The binder covers a surface of an HTH hxlR-type domain-containing protein from Actinomycetes that runs from an arginine-rich helix across neighbouring strands to a loop rich in proline and other nonpolar residues.

Target sequence: MPAPTAVPTVLAADLALPVTGADRAACPTTDVLRRVGDKWSVLVLVLLGRAPRRFSELQRAVEDISQRMLTRTLRSLEHDGLVSRTVFPTVPATVEYALTELGKSLLVPLSALADWSAVHGPAIQAARRAQG

Starting minibinder: SKNSPAGIEAVKAEFASVVVDLFDDLIEKEDDDGDIVALLKPALKKLYAEIAKLSKKYNVDYKLALDIGLKYFVSMMEEYLEEKAKKAQ

Folding the sequences together gives this model.
């Protein structure tokens, strides 16, 4: 387990002040956080991290996801290069989804975030209850 | 040359992908209303446009490309309707 650094990476970024609208728009960290903030994306990435899967397998694995929401989620992840779609010319066509190498690499920071959330989730919920 | 085995295989591969995309679009639109008939006309128009395009692109007879494209469309429609029937229960 790596030792914690004196300065977390997000604080060590070379960030000129003031932060402009262009800087915010170009920020790759914000872009990735938008991805993981999507309702279903993390679950789909995790499931595909375990094995390539067909659409119906993914839908069965995630309770309450509609076909429409799963389709949108997969299209978004594919558009961002995190998921690949392979269409086999069987009859009917067979579709398989898998993580790209880029998608696999995203599982590392996602795991760190999940670990943090598991430890600190109760504190967040306690703070929310205090706000009423 | 016309109707080459490589051209026919390319048409099959492209139609499989086109039809998957058409049904992804249909699924995204259908969820609100459930009116599959209203969604079929635009999907079929797109399919016929793709048939003409791929027939020309890969030098495959229009009638053969049509048979291939419709085969993918019908088989995917059958699977889609079968899955809808399961979810309605």

All structures and binding changes here are computed, and none has been checked by experiment.

Initially, acidic residues on the binder's helix 1 and the following loop pair with target Arg68, Arg75 and Arg85. Binder Val20 rests on target Val87 and Val95, while helix 3 lies against the target's Pro89–Ala93 loop.

## Step 1: D21I and D32L

The binder carrying D21I and D32L is predicted to roughly match the start. Binder Asp21 and Asp32 form salt bridges to target Arg85 and Arg68, respectively, whereas their nonpolar replacements make no lasting contact. Neither bridge seems essential here. The start remains the working design.

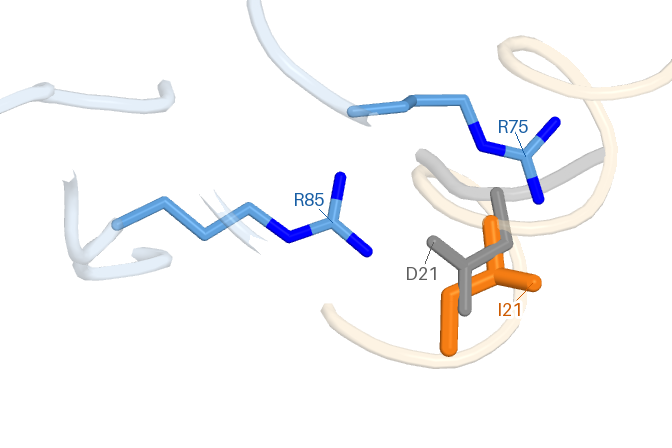
D21I beside target Arg75 and Arg85, with the old side chain gray, the new one orange and target residues blue. Each close-up shows one of several predicted models, with close polar atoms joined by dashes; the discussion ignores those that don't recur across predictions.

## Step 2: K71Y, Y72E and K87N

K71Y, Y72E and K87N yield a binder expected to grip far less firmly. It cannot be placed reliably on the target. Beforehand, binder Lys71 rests on target Val91, Lys87 grazes target Gln59, and Tyr72 covers target Pro89, Val91 and Ala93 while hydrogen-bonding to the proline's backbone. A carboxylate plausibly suits that nonpolar patch poorly, though Y72E is not tested alone.

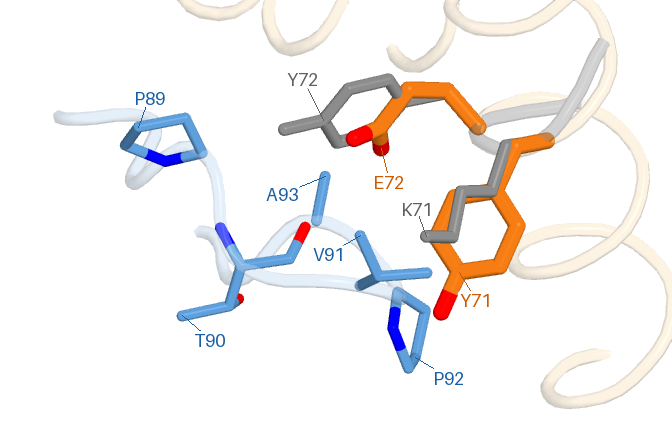
Y72E and K71Y, overlaid on the earlier pose, near target Pro89, Val91 and Ala93.

## Step 3: S17T and E30L

The S17T, E30L variant is predicted to bind better and becomes the working design. Binder Thr17 skims target Arg85 and Val87 just as serine does, and Leu30 brushes target Arg68 where glutamate has no stable partner. These light contacts don't explain the gain.

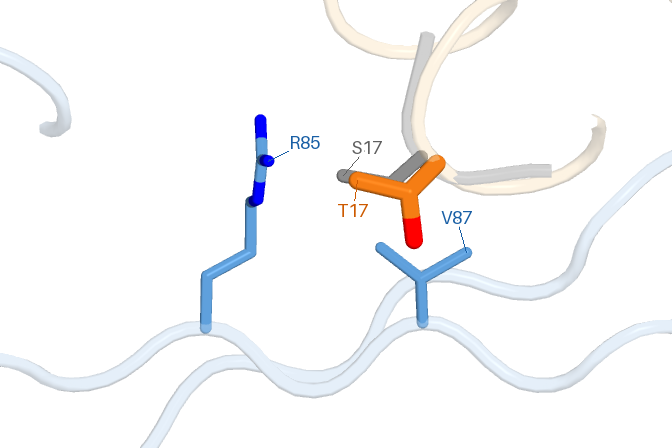
S17T beside target Arg85 and Val87.

## Step 4: D24Y, I27V and K71Y

For predicted binding, D24Y, I27V and K71Y together are strongly detrimental. No dependable binding mode emerges. In the working design, Asp24 touches target Thr71 and pairs with target Arg85, Ile27 lies against target Gln67 and Arg68, and Lys71 meets target Val91. Lost charge, added bulk or valine's shorter reach could each contribute.

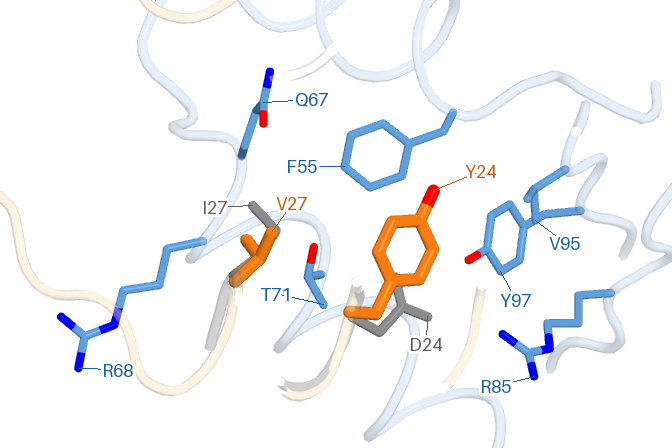
D24Y and I27V near target Gln67, Arg68, Thr71 and Arg85.

## Step 5: A16H and E28N

With A16H and E28N, the binder falls far short of the working design in modelled binding. Its placement becomes uncertain. Binder Ala16 sits against target Pro89, where histidine may not fit. Binder Glu28 has a backbone hydrogen bond with target Arg68 and a salt bridge to target Arg75, and neutral asparagine cannot supply that bridge.

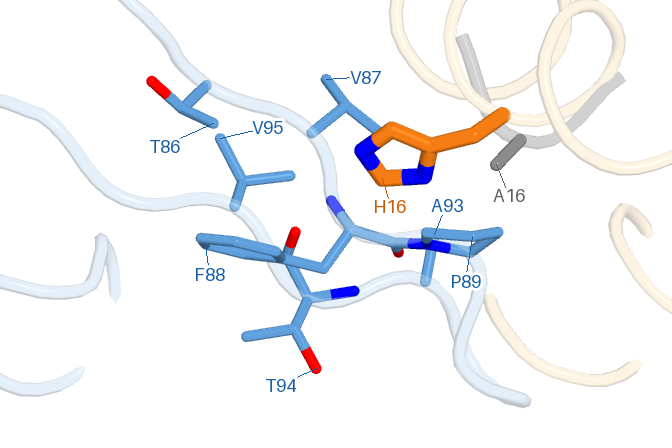
A16H, overlaid on the earlier pose, near target Val87, Phe88 and Pro89.

## Step 6: A16E and K87N

A16E and K87N give a much weaker predicted grip, with no convincing docked structure. Binder Lys87 only grazes target Gln59 and Gln67, so the likelier cause is replacing binder Ala16 with a larger, charged residue beside target Pro89. That remains an inference.

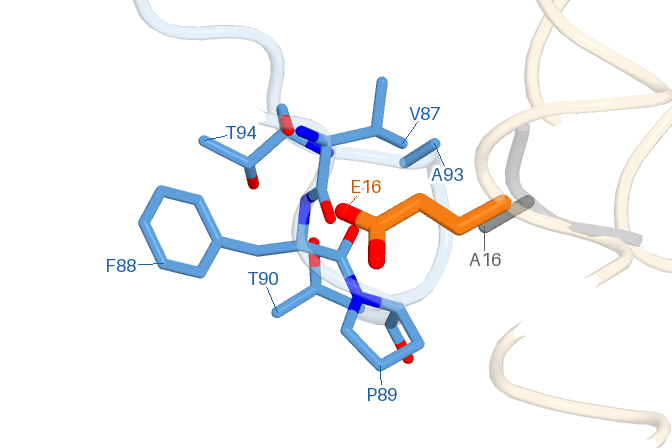
A16E, overlaid on the earlier pose, near target Val87, Pro89 and Ala93.

## Step 7: D21Y, E28D and Y72W

The D21Y, E28D, Y72W variant is computed to bind far worse. Its position is unresolved, so only the old contacts offer clues. Binder Tyr21 gives up the charge facing target Arg85, Asp28 may be too short to reach target Arg75, and Trp72 lacks the hydroxyl suited to bonding with the target's Pro89 backbone.

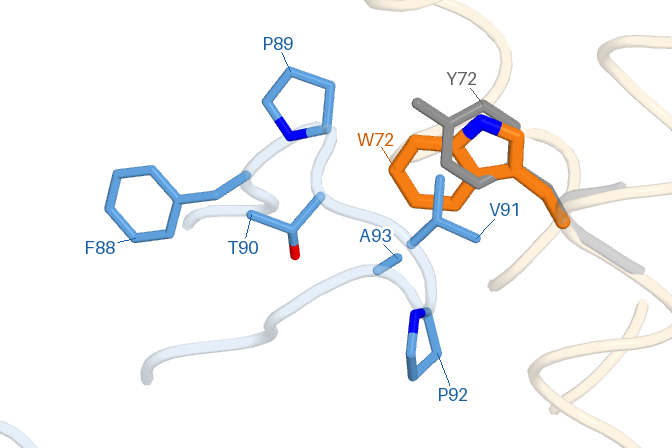
Y72W, overlaid on the earlier pose, near target Pro89, Thr90 and Val91.

## Step 8: D21Q and K87T

D21Q with K87T is detrimental to predicted binding. Binder Gln21 trades the salt bridge to target Arg85 for a hydrogen bond, and Thr87 loses the faint contact with target Gln59 and Gln67, although binder Ile27 now reaches target Thr71. Since step 1 tolerates losing the same bridge, that loss alone is an unconvincing explanation.

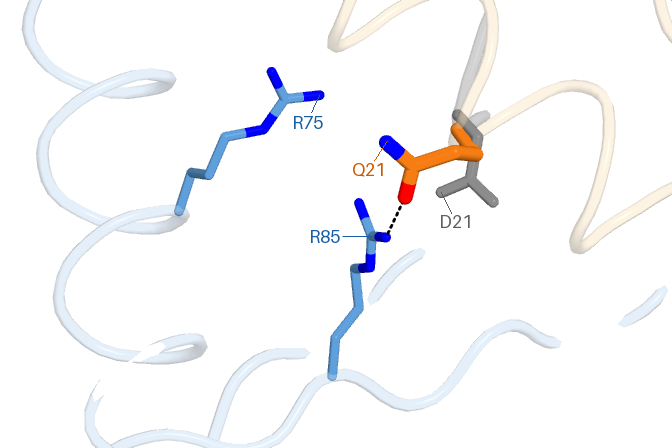
D21Q beside target Arg75 and Arg85.

## Step 9: D25E, S75G and M76L

The binder carrying D25E, S75G and M76L is predicted to underperform the working design by a wide margin. Binder Glu25 loses aspartate's salt bridge to target Arg75 despite keeping the charge, and Gly75 and Leu76 loosen the packing against target Pro92 and Ala93. Glycine may also destabilize helix 3. New contacts, including a bridge from binder Asp24 to target Arg75, apparently don't compensate.

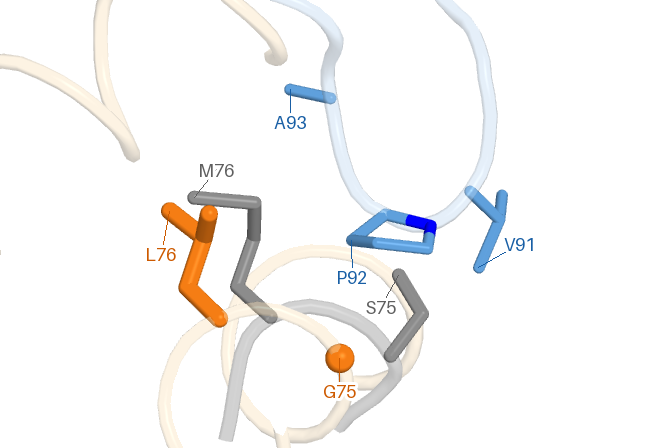
M76L and S75G beside target Val91, Pro92 and Ala93.

## Step 10: D21P and I27E

D21P and I27E yield a binder expected to hold on far less firmly, and no trustworthy complex results. Proline removes the charge facing target Arg85 and probably distorts helix 1. Glutamate takes away binder Ile27's nonpolar surface against target Gln67 and Arg68. The design from step 3 still stands.

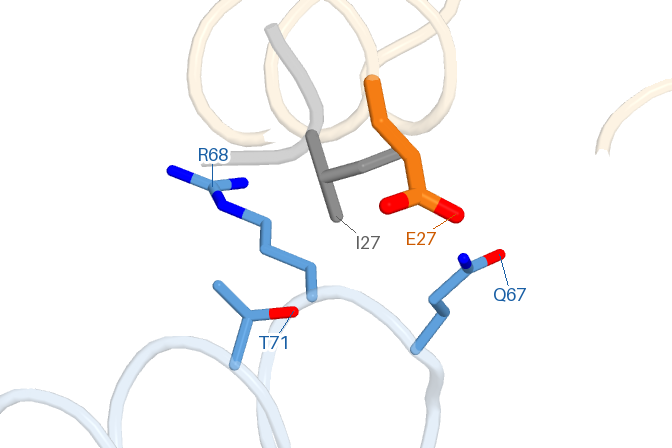
I27E, overlaid on the earlier pose, near target Gln67, Arg68 and Thr71.

## Step 11: K12Q, Y80F and K87E

The K12Q, Y80F, K87E variant has better predicted binding and becomes the working design. Binder Glu87 hydrogen-bonds to target Gln59, which lysine merely approaches, and binder Asp24 gains packing against target Arg75. Binder Gln12 still skims target Pro89, and Phe80 keeps a ring against target Gln67. The new hydrogen bond is a plausible contributor, but the gain belongs to the set.

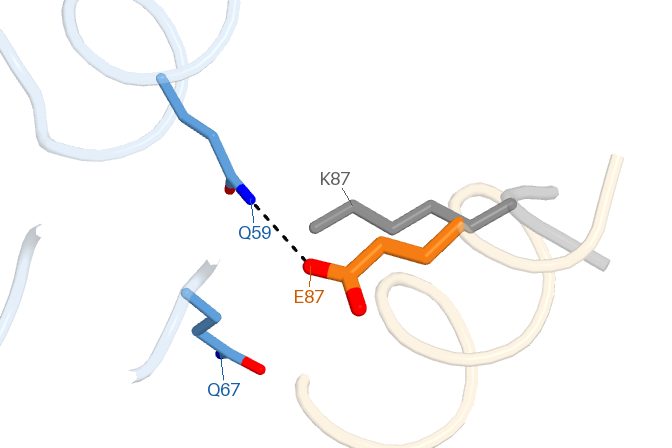
K87E beside target Gln59 and Gln67.

## Step 12: A16L, E28S and Y72K

Together, A16L, E28S and Y72K are highly detrimental to modelled binding, leaving no well-defined fit. Binder Leu16 may crowd target Pro89, Ser28 cannot form the salt bridge to target Arg75, and Lys72 lacks the ring that covers target Pro89, Thr90, Val91 and Ala93.

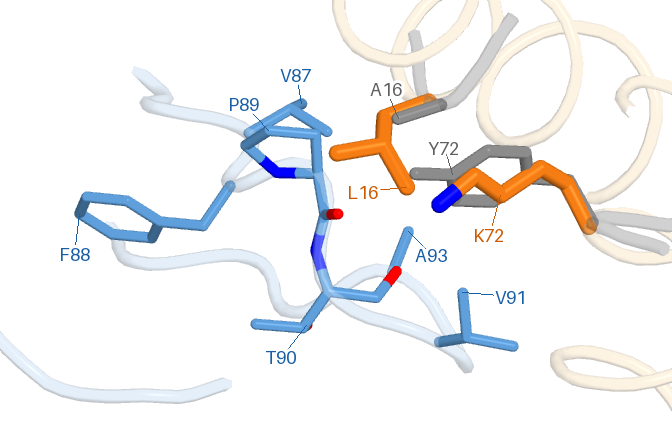
Y72K and A16L, overlaid on the earlier pose, near target Val87, Pro89 and Val91.

## Step 13: K71E, Y72F and E87P

Carrying K71E, Y72F and E87P, the binder trails the working design in predicted binding. Binder Glu71 still touches target Val91. Binder Phe72 stays against target Pro89 and Val91 but loses the backbone hydrogen bond and the contacts with target Thr90 and Ala93. The tyrosine hydroxyl may therefore matter, though binder Pro87 also forfeits the bond to target Gln59.

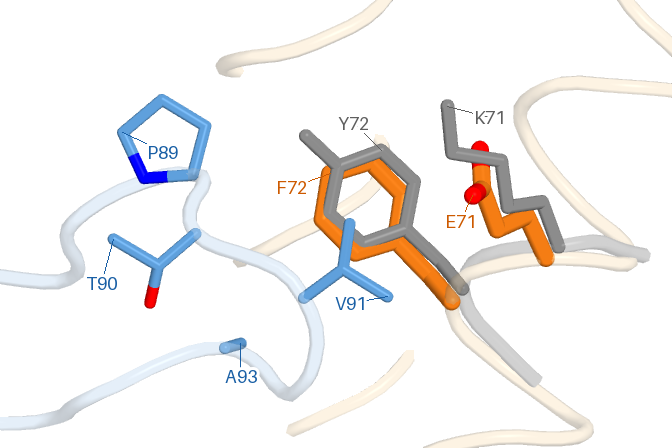
Y72F and K71E beside target Pro89, Thr90, Val91 and Ala93.

## Step 14: D21F, K71D and S75D

D21F, K71D and S75D produce a far weaker computed grip, and the binder's location is uncertain. Binder Phe21 cannot form the salt bridge to target Arg85. The two aspartates replace residues resting on target Val91 and Pro92, nonpolar neighbours that would offer a carboxylate little in return for shedding water.

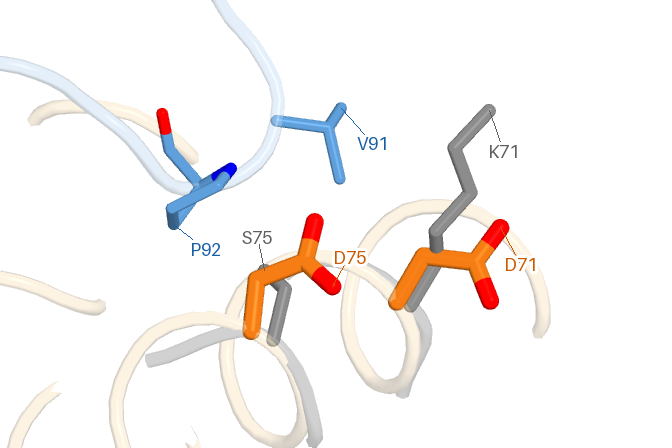
S75D and K71D, overlaid on the earlier pose, near target Val91 and Pro92.

## Step 15: E28R, K71L and E87N

The E28R, K71L, E87N variant is predicted to bind far worse. Binder Arg28 touches target Thr71 and makes a backbone hydrogen bond with target Arg68, but puts positive charge beside target Arg75, probably turning attraction into repulsion. That target arginine switches partners from binder Asp25 to Asp21, and binder Ile27 leaves target Arg68. Binder Leu71 keeps contact with target Val91, while Asn87 loses the bond to target Gln59.

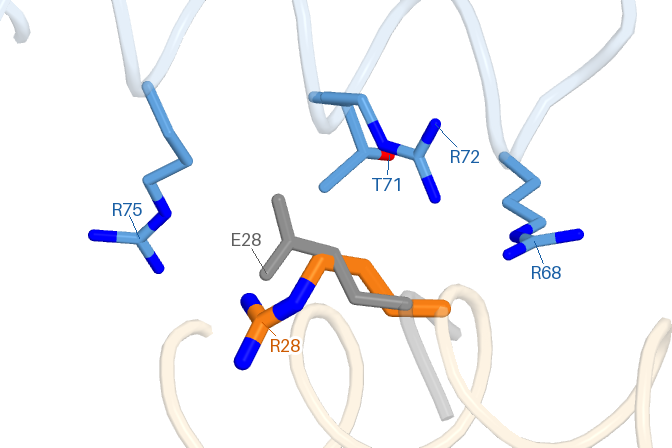
E28R among target Arg68, Thr71, Arg72 and Arg75.

## Step 16: M76R, E79Q and K84E

For predicted binding, M76R, E79Q and K84E are jointly beneficial, and all three are kept. Where binder Lys84 only grazes target Gln67, Glu84 hydrogen-bonds to it and forms a salt bridge with target Arg68. Binder Gln79 settles closer against target Pro92, while Arg76, like methionine, makes only glancing contact.

Binder Ile27 leaves target Gln67, but backbone hydrogen bonds now link binder Ile27 and Leu30 to target Arg72, and binder Asp31 to target Arg68. Better charge matching is a reasonable reading, although no mutation is isolated.

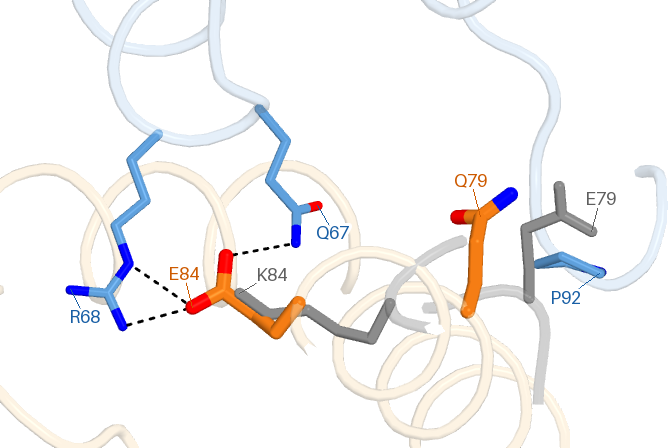
K84E and E79Q beside target Gln67, Arg68 and Pro92.

## What this target wants

The best design overall is the one from step 16. It carries K12Q, S17T, E30L, M76R, E79Q, Y80F, K84E and K87E, and is predicted to bind far better than the start, with a confidently modelled interface.

Final sequence: SKNSPAGIEAVQAEFATVVVDLFDDLIEKLDDDGDIVALLKPALKKLYAEIAKLSKKYNVDYKLALDIGLKYFVSRMEQFLEEEAKEAQ

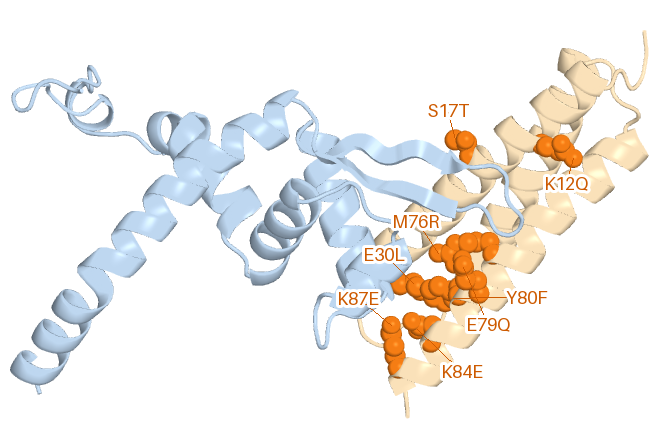
The final complex, with the target pale blue, the binder pale orange and side chains that differ from the start as orange spheres.

The predictions favor acids facing the target's arginines. Binder Asp21 and Asp24 pair with target Arg85, Asp25 and Glu28 with target Arg75, Asp32 with target Arg72, and Glu84 with target Arg68, although Asp21 and Asp32 appear replaceable in the starting design. Binder Glu83 and Glu87 add hydrogen bonds to target Gln59.

Elsewhere they favor close packing: a small residue at binder position 16, nonpolar ones at 20, 27 and 30, a ring at 80, and neutral polar side chains at 75 and 79 beside target Pro92. Binder Tyr72 offers the target's loop both a ring and a hydrogen bond.

They argue against bulk at binder position 16, shortening Glu28 or reversing its charge, replacing Tyr72, crowding acids against the nonpolar loop, and putting proline or glycine into the helices. Because every step combines mutations, these preferences for individual positions remain inferences.